# Editing a minibinder against a CheW-like domain

The surface this binder covers is a patch of strands and loops, largely hydrophobic and edged with charged side chains, on a CheW-like domain-containing protein from Lactobacillales. The binder has 72 residues and meets it with three helices, chiefly the second. All structures and binding effects here are computed, not measured.

Target sequence: MEQYVIFKSHSQLFAIRVMDVDRVIEARNFIHLPEVEEHILGVYEYQESMVPIIDIRKKLFREYSDHKEDAKVILCQWKGRLLGLFVEDIKGIYYLEETNYEQDLIRSSLKQSYIEKFLKLDDEVVMLLDLNYLFSSTDFDQVQD

Starting binder: MRLSPRARRYVRALRGAIAQIHPNNPEKQIESAAWLFEILASDEDDLSDEQKLRLYREVMAEVTRQVRRDAQ

Here is the predicted structure of the unmutated complex.
Amino acid sequence: MEQYVIFKSHSQLFAIRVMDVDRVIEARNFIHLPEVEEHILGVYEYQESMVPIIDIRKKLFREYSDHKEDAKVILCQWKGRLLGLFVEDIKGIYYLEETNYEQDLIRSSLKQSYIEKFLKLDDEVVMLLDLNYLFSSTDFDQVQD
Amino acid sequence: MRLSPRARRYVRALRGAIAQIHPNNPEKQIESAAWLFEILASDEDDLSDEQKLRLYREVMAEVTRQVRRDAQ
Repeated sequence: MEQYVIFKSHSQLFAIRVMDVDRVIEARNFIHLPEVEEHILGVYEYQESMVPIIDIRKKLFREYSDHKEDAKVILCQWKGRLLGLFVEDIKGIYYLEETNYEQDLIRSSLKQSYIEKFLKLDDEVVMLLDLNYLFSSTDFDQVQD
Repeated sequence: MRLSPRARRYVRALRGAIAQIHPNNPEKQIESAAWLFEILASDEDDLSDEQKLRLYREVMAEVTRQVRRDAQ
């Protein structure tokens, strides 16, 4: 049984493993970029590193979040680097167990490859995000000057 | 060297994005552009991994050249 950070997006519950989360910060402390790209909202300078801030609703459902004042950023550790997930509705941190039920609850617009497995929170199903499929697994480290 | 239209759009986007981050550190600007490219390319569903790598090389060569030229 593991701990998960739970958030709601597009009326569905999602999870990220606490071990992959660095921290949660307020969604107002990053540099907003011009509207050049679809799902990157901006960048956050953290410990002398640039951290891209991703609109998770846009990434998952191709629909922009409503930028509410209660929004948070979940800083995630992935491939030895940080990225931030902009979320509007964090539910908390829970100990959850895997379930195989309710698989037909996935909305048709959501890529099933983004979902690693299903978890159960009381009477609801929570979708654990697969960060490897959500963000590119292609190794771009080969390019040097 | 001529950039493909897709590569040209990426170069423009990345240069616009990194203009305000690490303003006195061109090597960190280049590193940031590489990371941003990876995130942006995750939505290129119609490109194979080989095609994404080719695009990456094309884009980052040009971004690197421009950033270093501008730092001199």

Each step makes one or more replacements in the best design so far, the incumbent, and is compared with it.

Step 1. Calculations indicate that A13M, in helix 1, is neutral toward complex formation. Alanine only grazes the target's Val36, whereas methionine packs against it. The extra hydrophobic contact apparently adds little, and the starting design stays.

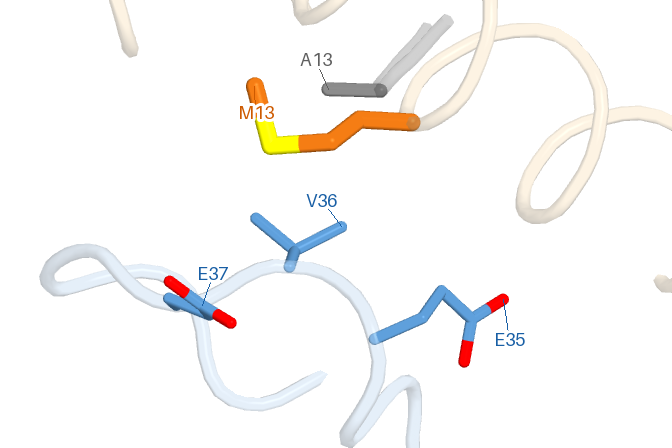
A13M beside target Glu35, Val36 and Glu37, with the old side chain gray, the new one orange and the target's residues blue. Here and below, any dashes link polar atoms that lie close in one sampled model; the description keeps to bonds found in a majority of the models.

Step 2. For D43H, in helix 2, the predicted effect on binding is neutral. Aspartate forms a salt bridge with target Lys59 and a hydrogen bond to His39, but lies near the target's like-charged Glu38. Histidine avoids that repulsion and hydrogen-bonds to both partners, while the binder's own Glu38 loses its bridge to target Lys79. These changes may cancel, and Asp43 stays.

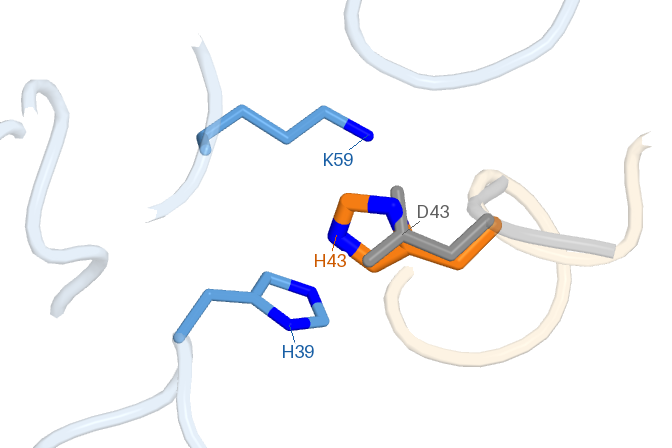
D43H with target His39 and Lys59.

Step 3. The computed binding call for E38D, in helix 2, is a large loss. Glutamate bridges to target Lys79 and Arg81 and lies against Phe140; with aspartate, no reliable bound arrangement emerges. The charge is unchanged, so reach, or aspartate's poorer fit to a helix, probably matters. Glutamate stays.

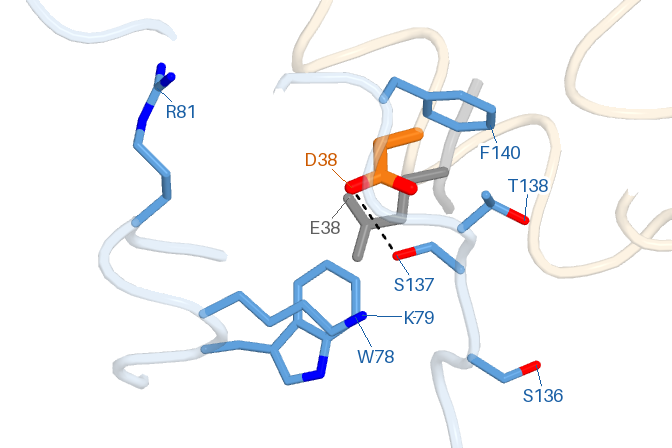
E38D with target Trp78, Lys79, Arg81 and Phe140.

Step 4. Modeled next is L40F, in helix 2, and it appears to impair binding. Leucine rests on target Ile40. Phenylalanine keeps that contact and adds Glu37, but neighboring contacts rearrange, and binder Ser32 leaves target Met50. The ring may be too bulky for the helix to seat as before, and it is discarded.

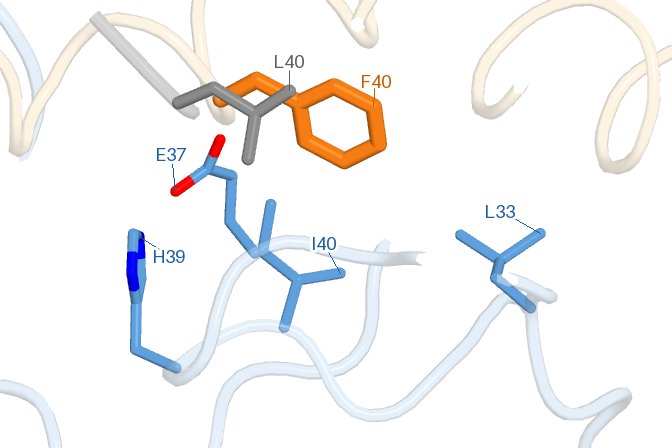
L40F with target Leu33, Glu37, His39 and Ile40.

Step 5. K28N, in helix 2, ties with the incumbent in predicted binding. Lysine donates a hydrogen bond to the backbone of target Glu48, while the shorter asparagine makes no lasting contact. That bond seems dispensable, but nothing is gained and lysine remains.

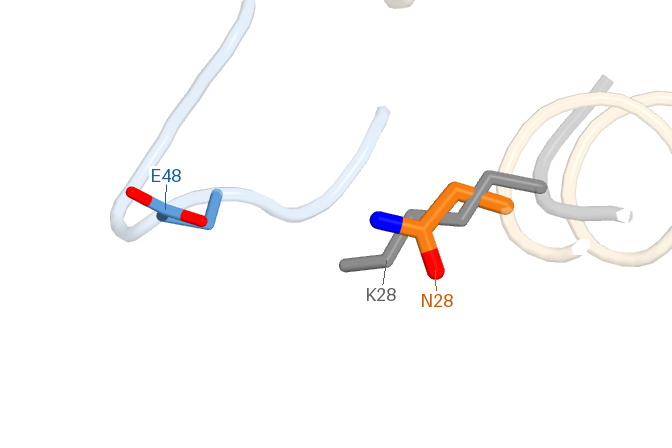
K28N with target Glu48.

Step 6. Calculations indicate that A17P, Q20E and I21V in helix 1, with D43G in helix 2, favor complex formation. Pro17 keeps alanine's contact with target Leu33 and adds Ile31, on which Glu20 now rests where glutamine only brushed it. Val21 retains Met50 and trades Val43 for Glu45. Gly43 gives up aspartate's bonds to His39 and Lys59, but also sheds the charge repulsion.

Elsewhere, binder Leu36 and Ile39 settle onto target Pro52, Ser42 makes a backbone hydrogen bond to Lys59, and Trp35 leaves Met50. Closer hydrophobic packing may explain the gain, though no single replacement can be credited. All four enter the new incumbent.

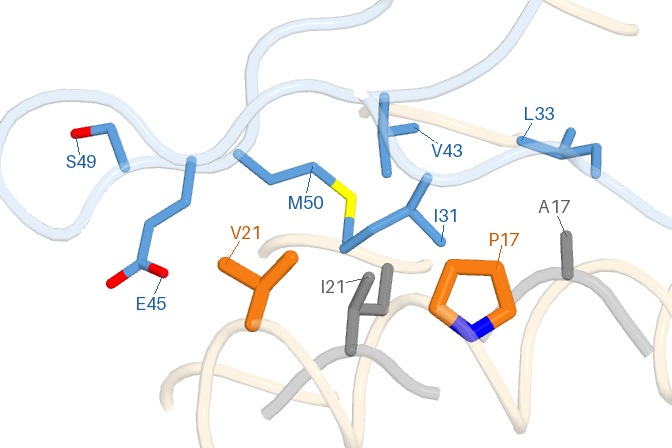
I21V and A17P with target Ile31, Leu33, Val43, Glu45 and Met50.

Step 7. For L53I, in helix 3, the predicted effect is neutral. Leucine touches target Thr138, Phe140 and Val143. Its isomer drops Val143, while binder Asp49 gains packing on Thr138. It looks like an even exchange, and the incumbent keeps leucine.

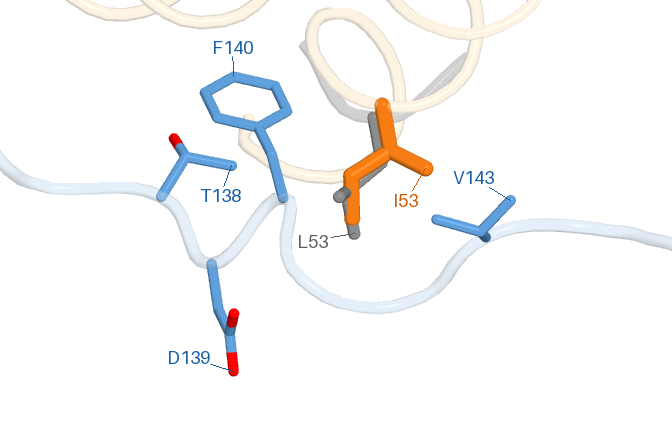
L53I with target Thr138, Phe140 and Val143.

Step 8. The computed call for K52Y, also in helix 3, is a large loss. Lysine lies against target Phe140, presumably through its flexible hydrocarbon stem. With tyrosine, the complex cannot be modeled with confidence. Either the ring's shape or the missing charge could be responsible, and lysine stays.

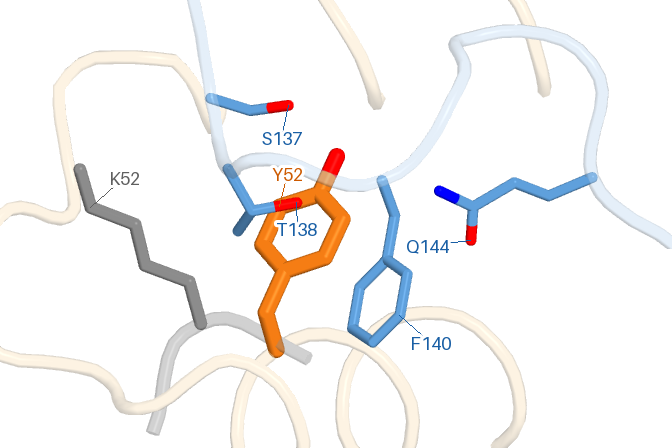
K52Y with target Ser137, Thr138, Phe140 and Gln144.

Step 9. In the model, A41S, in helix 2, appears to leave binding unaffected. Alanine packs against target Phe140, which the more polar serine only skims. Binder Ile39 also loses target Ile40 and Ile54, and Ser42 its backbone bond to Lys59. These losses carry no evident cost, but the incumbent is unchanged.

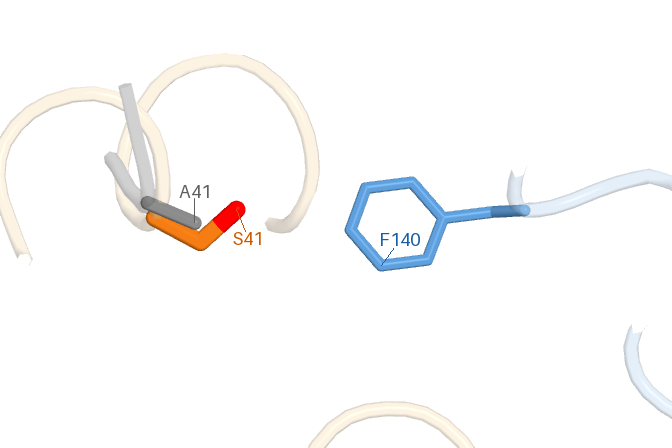
A41S with target Phe140.

Step 10. H22G, in the loop after helix 1, together with E38G leaves the incumbent far ahead in predicted binding. His22 only brushes target Glu48 and Met50, whereas binder Glu38 pairs with Lys79 and packs on Phe140. The variant has no dependable placement. Step 3 makes the lost glutamate the likelier cause, though glycine could loosen the backbone at either site. Neither is kept.

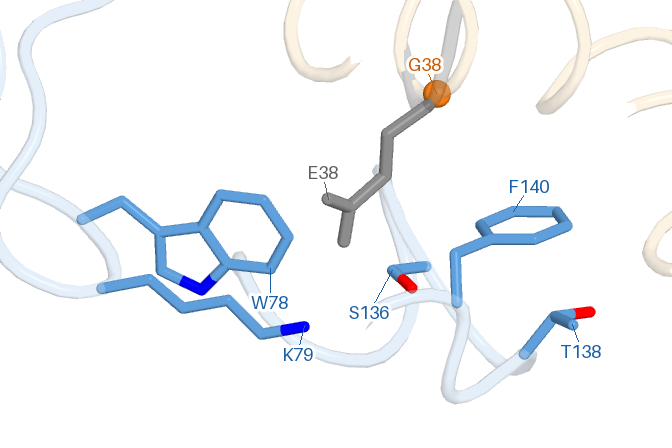
E38G, with the variant laid onto the earlier design's pose, near target Trp78, Lys79 and Phe140.

Step 11. Calculations indicate that I39T, in helix 2, with D45Q in the following loop strongly disfavors complex formation. Ile39 sits among target Ile40, Pro52, Ile54 and Trp78, and Asp45 forms a salt bridge with Arg62. No credible complex is found for the variant. A hydroxyl suits that hydrophobic site poorly, and glutamine cannot supply the charge, so either could be at fault. Both are dropped.

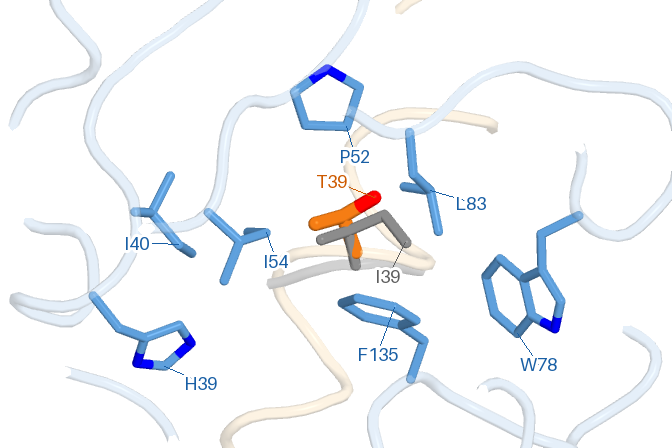
I39T with target Ile40, Pro52, Ile54, Trp78 and Leu83.

Step 12. For R9N in helix 1 with Y56T in helix 3, the predicted effect is unfavorable. Arg9 is only just in touch with target Glu35, and asparagine has no stable partner. Tyr56 covers Phe140 and Val143, while threonine reaches only Phe140. Binder Phe37 and Lys52 also come off that ring, and Asp49 loses its hydrogen bond to Thr138. This suggests that tyrosine supports the whole cluster, although it is not tested alone. The incumbent stands.

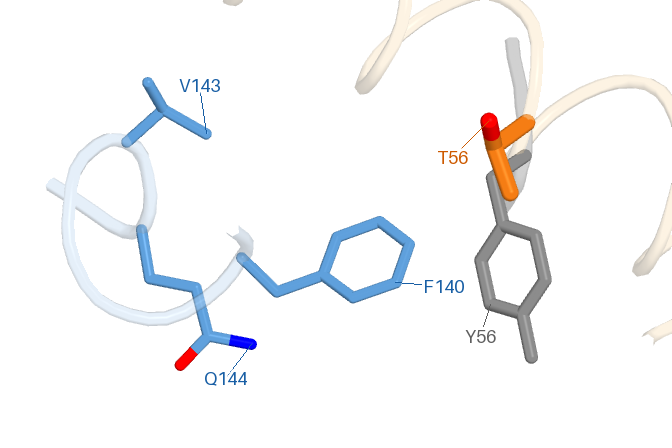
Y56T with target Phe140, Val143 and Gln144.

Step 13. The computed call for A41S and L53I together is a gain. Ser41 again only skims target Phe140, and the neighboring losses of step 9 recur. This time, however, Ile53 keeps all of leucine's partners, including Val143, while binder Glu38 gains packing on Lys79 and Asp49 on Thr138. Each replacement is neutral alone, so the benefit seems to need both, though the contacts do not fully explain it. The pair is carried forward.

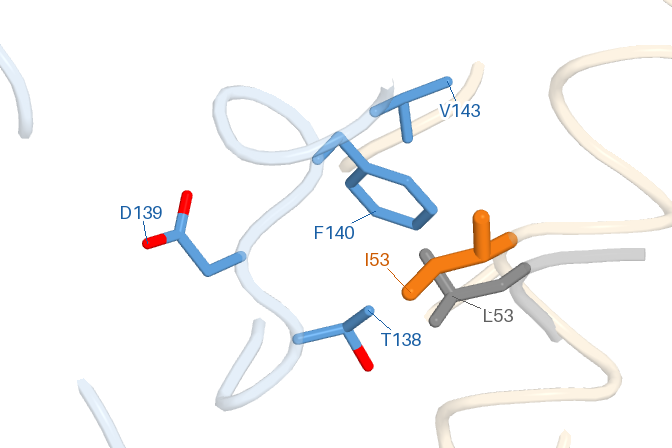
L53I with target Thr138, Asp139, Phe140 and Val143.

Step 14. Modeled here is E31H in helix 2 with K52L, and the combination appears to impair binding severely. Glu31 has only a glancing contact with target Arg81, and Lys52 lies on Phe140. The variant finds no convincing position on the target. As in step 8, losing lysine is a suspect, but Glu31 may contribute attraction from a distance. Both original residues stay.

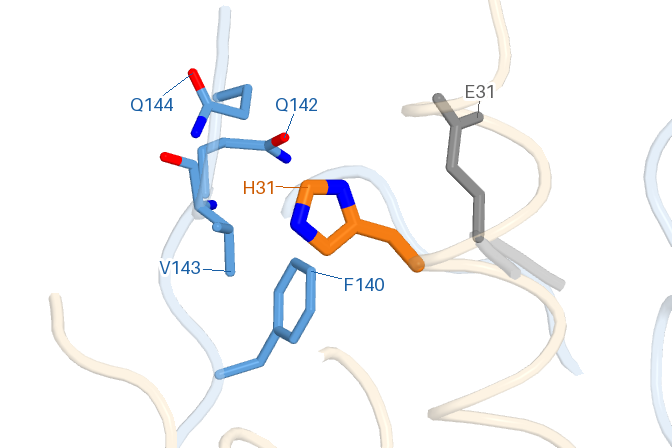
E31H, shown with target Phe140, Gln142, Val143 and Gln144.

Step 15. L14I, in helix 1, has the advantage over the incumbent in predicted binding. Neither side chain makes sustained contact with the target. Binder His22 gains target Ser49 while binder Ile18 leaves Met50, which hardly explains the result; a small shift in how helix 1 packs within the binder is possible. Ile14 joins the incumbent.

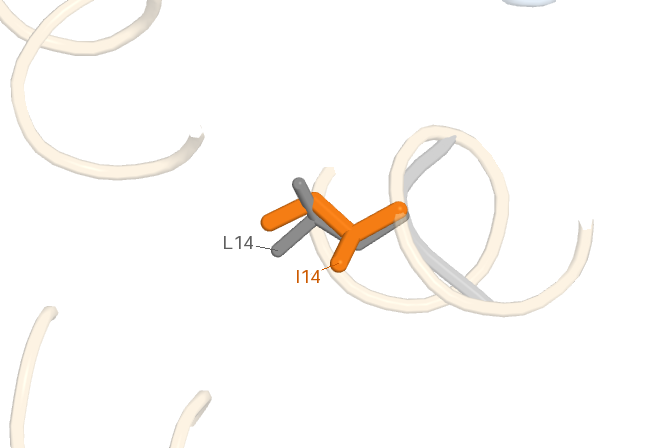
L14I, with no target residue close enough to be drawn.

Step 16. Calculations indicate that R9K and R12N in helix 1, E38K in helix 2 and R57P in helix 3 together strongly disfavor complex formation. Lys9, like arginine, grazes target Glu35, but Asn12 forfeits a salt bridge to it. Lys38 keeps Phe140 and loses Lys79, whose charge it now shares. Pro57 loses arginine's faint contact with Val143 and Gln144 and may distort the helix.

Binder Trp35 also loses its hydrogen bond to the backbone of target Leu82, and a new bridge from binder Glu31 to Arg81 does not rescue the variant. The charge reversal fits steps 3 and 10, but blame cannot be apportioned. None is adopted.

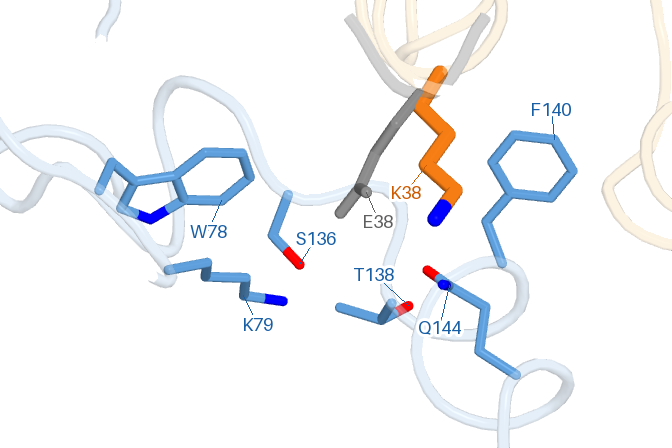
E38K with target Trp78, Lys79, Ser136 and Phe140.

Step 17. For F37R, in helix 2, the predicted effect is strongly unfavorable. Phenylalanine packs against target Phe140, while arginine scarcely reaches it. Binder Glu38 also loses its packing on Lys79 and Phe140, and Ser42 leaves Ser136. A charged side chain apparently cannot replace the aromatic contact that steadies this region, so phenylalanine stays.

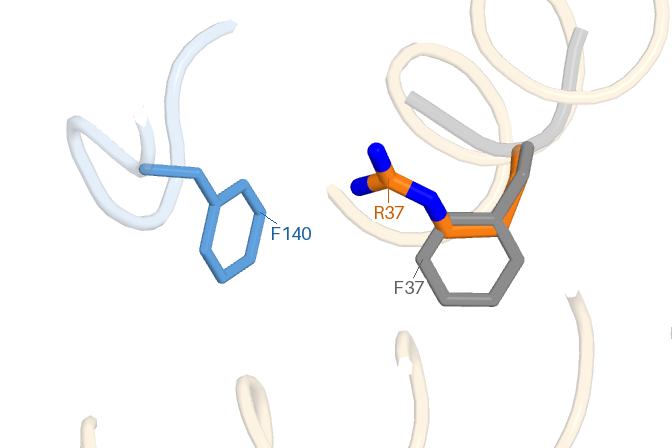
F37R with target Phe140.

The best design overall is the incumbent from step 15, carrying L14I, A17P, Q20E, I21V, A41S, D43G and L53I. Its interface is confidently modeled, and it is predicted to bind far better than the start.

Final binder: MRLSPRARRYVRAIRGPIAEVHPNNPEKQIESAAWLFEILSSGEDDLSDEQKIRLYREVMAEVTRQVRRDAQ

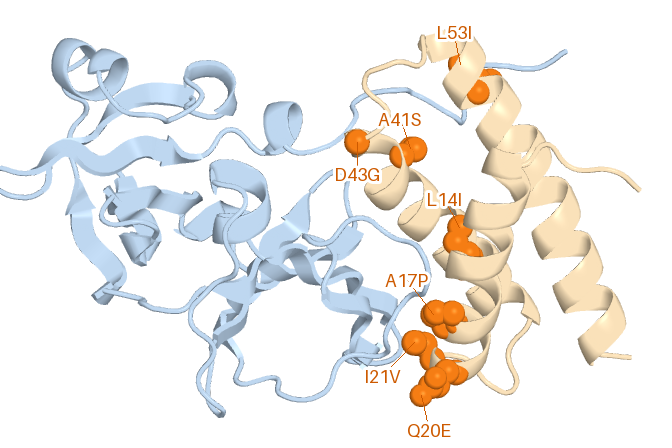
The whole final complex, with the target pale blue, the binder pale orange and side chains that differ from the start as orange spheres.

What the predictions favor is a close-packed helix 2 with support on both sides. Binder Trp35, Leu36, Ile39 and Leu40 cover the target's hydrophobic patch around Ile40, Met50, Pro52 and Trp78, with Trp35 also bonding to the Leu82 backbone. Leucine suits position 40 better than phenylalanine, and position 39 is probably best kept nonpolar.

Target Phe140 is the other focus. Around it, the predictions favor phenylalanine at binder position 37, lysine at 52, probably a large aromatic at 56, and Ile53 paired with Ser41. Position 38 calls for glutamate, which reaches both Phe140 and Lys79. In helix 1, Pro17, Glu20 and Val21 lie along target Ile31, Leu33 and Met50, though they are favored only as a group with Gly43. Ile14 appears to help indirectly, and Arg12 pairs with target Glu35.

The changes to avoid are shortening or removing Glu38 or reversing its charge, putting arginine at 37, replacing Lys52 and adding bulk at 40. Positions 13, 28 and 43 look more tolerant, and an added contact does not by itself improve predicted binding.